Engineer: The target is an endospore appendages core domain-containing protein from Bacillaceae, and the site is a patch of strands with their adjoining loops. The binder is a nanobody, numbered sequentially rather than by an antibody scheme.

The target sequence is: MKGVIIKMSCCCSSFCCSYSCEKEPSTFVMDRICTGWSVPEANSQDVYVSPNVKIFASGFLAYDEGNSDFVIFKFFNNNIQVGNSLTVYEGSSVGFTSNNFTRIEVTIPIGNPGNISSGQICITPRYEIDSN

The starting nanobody is: EVQLVESGGGLVQPGRSLTLSCAASGFISSFDDMGWYRQAPGKQRELVALIIDDIGSYADSVKGRFTISRDNAKNSIYLQMNSLRPEDTALYYCAKFGTGNVDYYTDGIGYWGQGTQVTVSS

In silico complex, binder last:
């Protein structure tokens, strides 16, 4: 499901407006992204990336199938972890609200070589768009 | 440079216990994933246990018998091996991985020790 914030801006030129301009309200993009992830076992890989833009987001992280009893999700601002790790047991999910990150990494701590673990991620990122 | 030194291996009888130690030396940045691997003669190296943060995970063949732990003040991890069996005989390796995307099965990622031999026989 998509969310869109309608942006409102002041039309200001000396010929168009004879009134004072109101401060333009902040505009946020809000869009829900849901996708499956599939990661080789005994591996650590990104499942969400927002290069060059730190985001505020909420959503859920799910672990559906694999040989490990659990997987670990970490939020990173590049290579610096933001907040605590989230442990998700097979067949379960965890809801999150987090900010100031650029990627989400899943770690499949153990498993059989050549096997794939899978799950889902749904994320509603919010970030401010400059009205100019 | 990081160097890893394993110790604590030896010859033991079945059913007994051993504790392996792995000490990291040299410059250590924010590495937080470490693990134990083993290679028996004629077999491929296999992942035995990982510790990520303070949470341990284990291969099925050792679950319930082995326990991995970490002492961050000593920059060390340990593998407590209980109820040892002859099939646990192997050269045991310690590994330390950096942050980012990691394949825990490949030898080319992170830092590895030279190994310590564990032999379980009568």
């Amino acid at each position: 499901m998509k969310g869109v914030i309608i942006k409102m801006s002041c039309c200001c030129s000396s010929f168009c407006c004879s009134y004072s301009c109101e401060k333009e309200p902040s505009t946020f993009v809000m869009d829900r992204i849901c996708t499956g992830w599939s990661v080789p076992e005994a591996n650590s890989q990104d499942v969400y990336v927002s290069p060059n833009v730190k985001i505020f987001a909420s959503g859920f992280l799910a672990y559906d199938e694999g040989n490990s009893d659990f997987v670990i999700f970490k939020f990173f601002n590049n290579n610096i972890q933001v907040g605590n790790s989230l442990t998700v047991y097979e067949g379960s999910s965890v809801g999150f609200t987090s900010n100031n990150f650029t990627r989400i990494e899943v770690t499949i701590p153990i498993g059989n070589p050549g096997n794939i673990s899978s799950g889902q991620i749904c994320i509603t990122p919010r970030y401010e768009i400059d009205s100019n | 440079e990081v160097q890893l030194v394993e110790s604590g291996g030896g010859l033991v009888q079945p059913g007994r216990s051993l504790t392996l130690s792995c000490a990291a030396s040299g410059f250590i940045s924010s590495f937080d994933d470490m693990g134990w691997y083993r290679q028996a003669p004629g077999k491929q190296r296999e992942l035995v246990a990982l510790i990520i943060d303070d949470i341990g995970s284990y291969a099925d063949s050792v679950k319930g018998r082995f326990t991995i732990s970490r002492d961050n003040a000593k920059n060390s991890i340990y593998l407590q091996m209980n109820s040892l069996r002859p099939e646990d005989t192997a050269l045991y390796y310690c590994a330390k991985f950096g942050t980012g995307n990691v394949d825990y099965y490949t030898d080319g990622i992170g830092y590895w020790g030279q190994g310590t031999q564990v032999t379980v026989s009568s």

Analyst: Every structure and outcome here is computed, so the effects are plausible predictions that no measurement has confirmed. The starting nanobody has no reliable placement on the target.

Engineer: The first step changes binder Val102 to Leu, in CDR3. What happens?

Analyst: It is expected to hurt, so the starting design remains the current lead. Leucine adds a carbon and moves the branch away from the backbone, but neither version is placed reliably enough for contacts to explain the result.

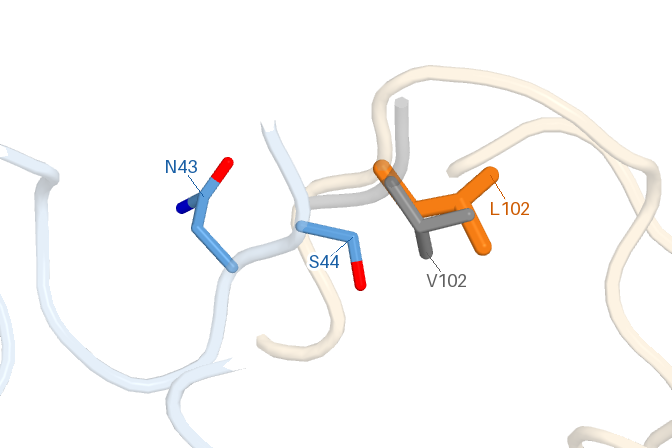
Binder Val102 to Leu near target Asn43 and Ser44, with the old side chain gray, the new one orange and target residues blue. These views use one predicted model apiece and draw its polar contacts as dashes; a bond that most other predictions lack is treated as absent in the text.

Engineer: What about Phe31 to His, in CDR1?

Analyst: That is expected to help, and His31 is carried forward. The binder now takes a defined position, with His31 just brushing target Lys74, Gln81 and Asn84. A smaller, polar ring may suit those polar neighbors better, though such light contact is a thin explanation.

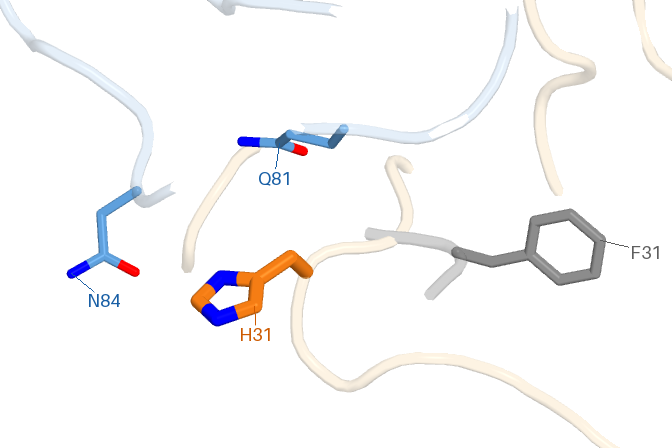
Binder Phe31 to His near target Gln81 and Asn84, with the old binder laid onto the new pose.

Engineer: And Tyr105 to Trp, in CDR3?

Analyst: Little change is expected, so tyrosine stays. It rests against target Ala42, Gly111 and Pro113 and hydrogen-bonds to the Gly111 backbone. Tryptophan keeps only the Pro113 contact, which suggests that tyrosine's other contacts add little or that the larger ring compensates.

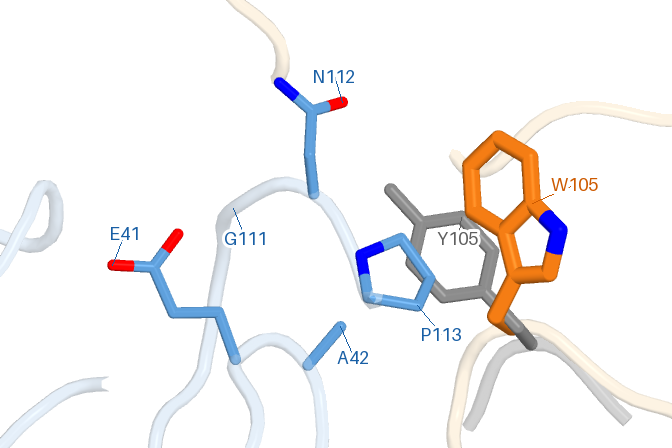
Binder Tyr105 to Trp near target Glu41, Ala42, Gly111 and Pro113.

Engineer: How does Tyr105 to Arg fare?

Analyst: It is expected to help greatly, and the current lead now carries His31 and Arg105. Arginine keeps the hydrogen bond to the target's Gly111 backbone, and trades the Ala42 and Pro113 contacts for packing and a salt bridge with Glu41. Its long, positive side chain seems well matched to that acidic loop residue.

Hydrogen bonds also appear elsewhere: binder Ser57 to the target's Ile110 backbone, binder Thr99 to target Arg103, and the binder's Gly100 backbone to target Glu105. The benefit may therefore include better seating of the whole interface.

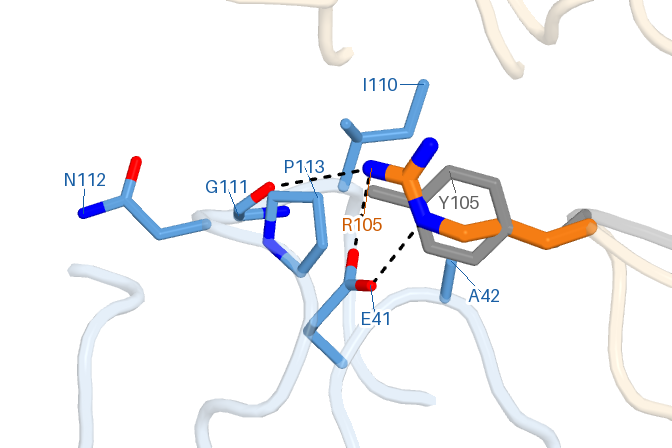
Binder Tyr105 to Arg near target Glu41, Ala42, Gly111 and Pro113.

Engineer: What does Asn101 to Ile do in CDR3?

Analyst: This edit is expected to hurt badly and is dropped. The asparagine side chain hydrogen-bonds to the backbone of target Asp46. Isoleucine's hydrocarbon side chain cannot, which may be why the binder no longer has a dependable position.

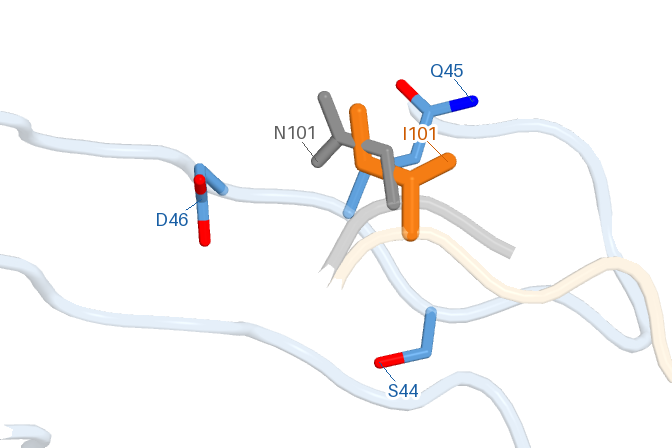
Binder Asn101 to Ile near target Ser44, Gln45 and Asp46.

Engineer: And next door, Gly100 to Asp?

Analyst: It is expected to hurt severely, so glycine stays. Its backbone bonds to target Glu105, whereas with aspartate the binding arrangement becomes uncertain. Adding a side chain may crowd the site or restrict the loop's shape, and a negative charge near Glu105 could add repulsion.

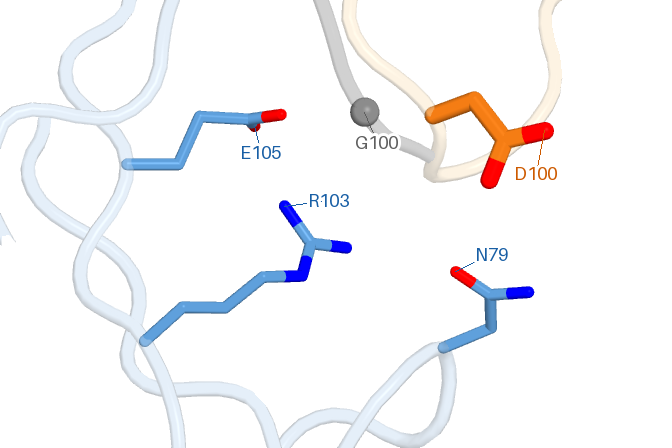
Binder Gly100 to Asp near target Asn79, Arg103 and Glu105.

Engineer: What about Gly98 to Leu, also in CDR3?

Analyst: That is expected to be roughly neutral and is not kept. Neither residue makes lasting contact with the target. Elsewhere, the binder's His31 backbone gains a hydrogen bond to target Lys74, and binder Ile52 meets target Pro109. However, binder Asp33 comes close to target Glu105, and those like charges may offset the gains.

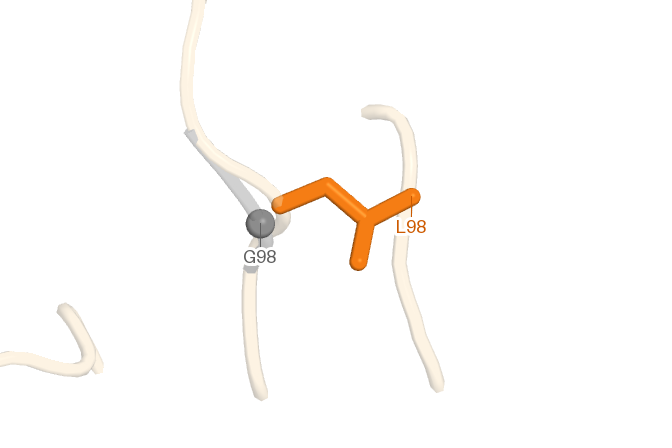
Binder Gly98 to Leu, with no target residue close enough to be drawn.

Engineer: How does Thr99 to Trp turn out in that loop?

Analyst: It is expected to hurt a great deal, and the current lead stands. Threonine lies against target Phe76 and hydrogen-bonds to target Asn79 and Arg103. With tryptophan, no convincing complex emerges, probably because its bulky ring cannot replace a small hydroxyl-bearing side chain in that space.

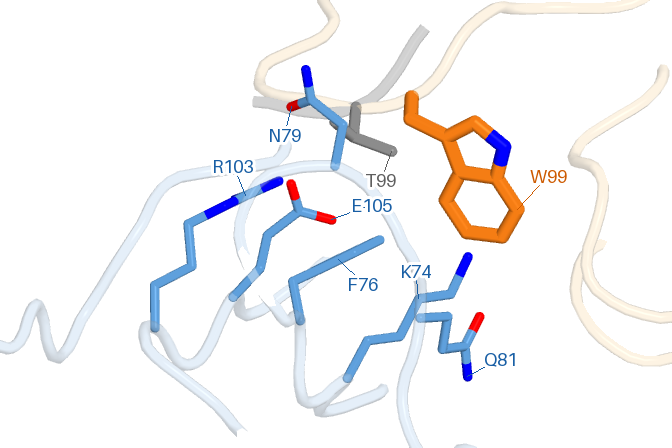
Binder Thr99 to Trp near target Phe76, Asn79, Arg103 and Glu105.

Engineer: What comes of Asn101 to Ser?

Analyst: This step is expected to hurt sharply, so it is discarded. The binder's placement becomes unreliable. Serine can form hydrogen bonds, but may be too short to reach the target's Asp46 backbone as asparagine does.

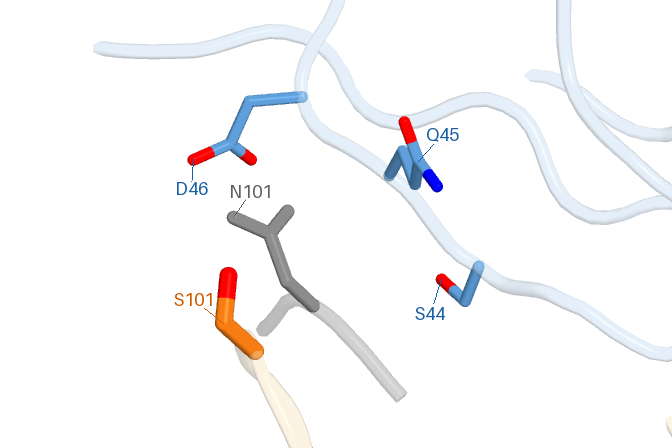
Binder Asn101 to Ser near target Ser44, Gln45 and Asp46, with the variant laid onto the earlier design's pose.

Engineer: And Asn101 to Tyr?

Analyst: Tyrosine is expected to hurt heavily too, and asparagine remains. Again the binder finds no clear position. Tyrosine has length and a hydroxyl, but its rigid ring probably cannot present that group where asparagine's amide meets target Asp46.

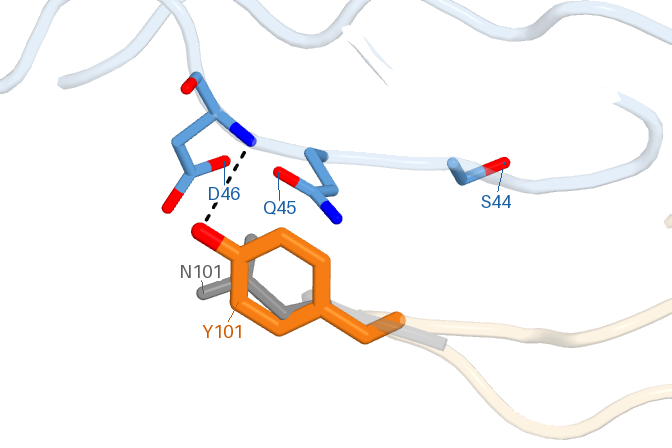
Binder Asn101 to Tyr near target Ser44, Gln45 and Asp46.

Engineer: In CDR2, what does Ala59 to Tyr do?

Analyst: It is expected to hurt considerably, so alanine stays. Alanine only grazes target Ile110, and tyrosine only grazes Gly111, but the wider interface shifts. Binder Leu50 gains contact with target Pro109, binder Tyr104 bonds to target Ser44, and binder Arg105 moves its packing from target Glu41 to Ala42. Binder Ser57 and Thr99 lose their hydrogen bonds to target Ile110 and Arg103, respectively. The added bulk seems to push the binder into a poorer fit.

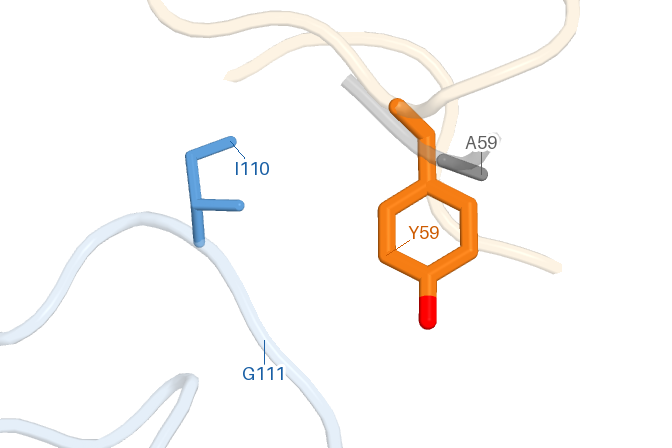
Binder Ala59 to Tyr near target Ile110 and Gly111.

Engineer: Back in CDR3, what about Gly100 to Leu?

Analyst: That is expected to hurt greatly and is not adopted. The arrangement with glycine's backbone bonded to target Glu105 gives way to an uncertain one. Since uncharged leucine shares aspartate's fate, limited room or a need for glycine's flexibility is a likelier cause than charge alone.

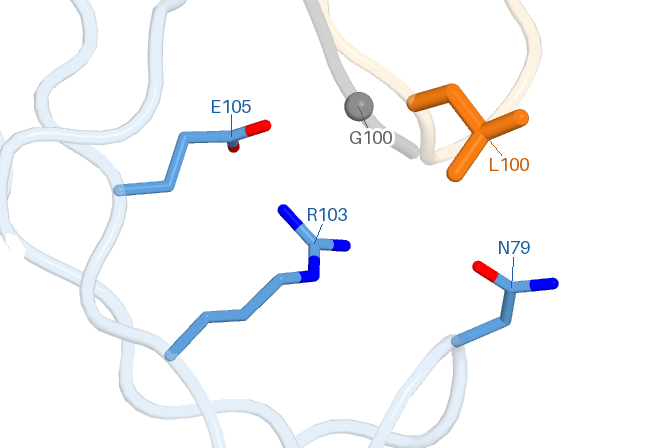
Binder Gly100 to Leu near target Asn79, Arg103 and Glu105.

Engineer: How does Asn101 to Gly fare?

Analyst: It is expected to hurt badly, leaving the current lead in place. Glycine has no side chain to bond with target Asp46, and the complex is again poorly defined. Taken together, the replacements suggest that this position needs the particular reach and geometry of asparagine's amide.

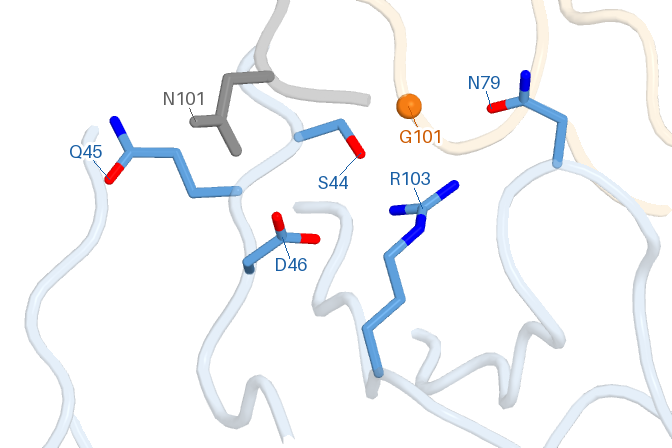
Binder Asn101 to Gly near target Ser44, Asp46, Asn79 and Arg103, with the variant laid onto the earlier design's pose.

Engineer: What happens with Arg105 to Ile?

Analyst: This edit is expected to hurt severely, so arginine is retained. Isoleucine sits against target Ala42 and Pro113, without the Glu41 salt bridge or Gly111 hydrogen bond. Binder Leu50 shifts from target Ile110 to Pro109, binder Ile52 joins it there, and binder Tyr104 bonds to target Ser44. Those gains apparently cannot cover the losses, which include the bonds from binder Ser57 and Thr99 to target Ile110 and Arg103.

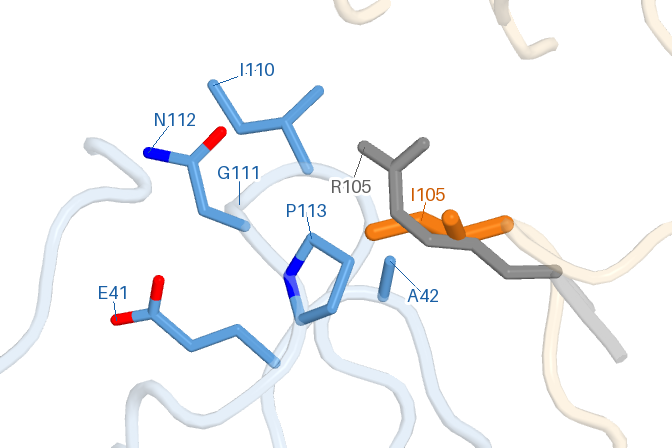
Binder Arg105 to Ile near target Glu41, Ala42, Gly111 and Pro113.

Engineer: And Thr99 to Ser?

Analyst: It is expected to make little difference, and threonine stays. Serine preserves the contact with target Phe76 and the hydrogen bonds to Asn79 and Arg103. Set beside tryptophan, this suggests that small size and a hydroxyl matter, while threonine's methyl is dispensable.

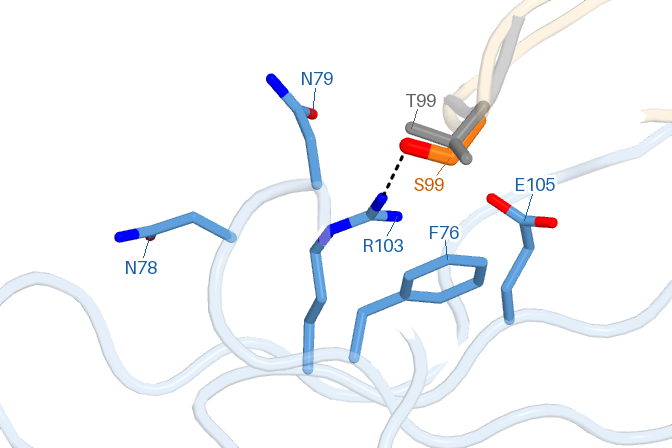
Binder Thr99 to Ser near target Phe76, Asn79 and Arg103.

Engineer: What about Arg105 to Asn?

Analyst: Asparagine is expected to hurt a great deal and is not kept. It merely skims target Glu41 and Ala42, losing arginine's salt bridge and Gly111 bond. Binder Leu50 and Ile52 gain contact with target Pro109, but binder Asp53 loses its salt bridge to target Lys74, and binder Ser57 and Thr99 again lose their bonds to target Ile110 and Arg103. Polarity without length and positive charge appears insufficient.

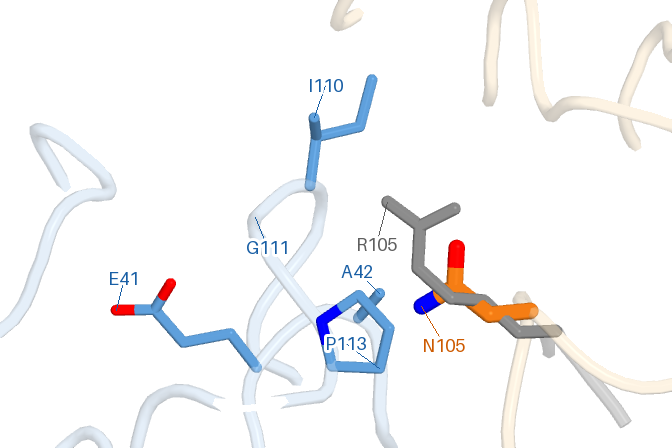
Binder Arg105 to Asn near target Glu41, Ala42, Gly111 and Pro113.

Engineer: Which design is best overall?

Analyst: The one carrying Phe31 to His and Tyr105 to Arg. Together these edits are expected to help greatly relative to the start, and the interface is predicted with confidence.

Its sequence is: EVQLVESGGGLVQPGRSLTLSCAASGFISSHDDMGWYRQAPGKQRELVALIIDDIGSYADSVKGRFTISRDNAKNSIYLQMNSLRPEDTALYYCAKFGTGNVDYRTDGIGYWGQGTQVTVSS

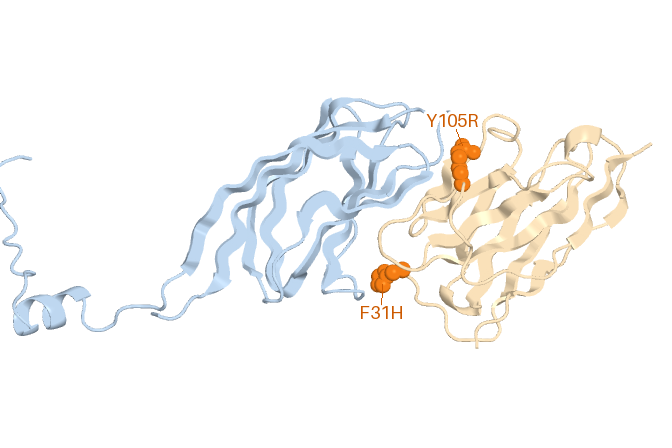
The whole final complex, with the target pale blue, the binder pale orange and the changed side chains, His31 and Arg105, as orange spheres.

Engineer: So what does this target want from a binder?

Analyst: The predictions favor a CDR3 with precise polar contacts. Binder position 99 suits threonine or serine, which meet target Phe76, Asn79 and Arg103. Glycine is favored at 100, bonding to target Glu105, and asparagine at 101, reaching the target's Asp46 backbone. At 105, long, positive arginine links target Glu41 and Gly111. Between them, binder Val102 and Tyr104 pair backbone to backbone with target Ser44 and Ala42, while binder Asp103 and Tyr104 lie against target Asn43.

Outside CDR3, histidine is preferred to phenylalanine at 31. Binder Asp33 and Asp53 form salt bridges with target Lys74. Binder Leu47, Leu50 and Ser57 surround target Ile110, binder Ile52 covers target Ile72 and Thr107, and binder Ile55 meets target Phe70. No edit tests these acidic and largely hydrophobic supports directly.

The predictions disfavor bulky rings at binder positions 59 and 99, a side chain at 100, replacing Asn101, and exchanging Arg105 for an uncharged residue.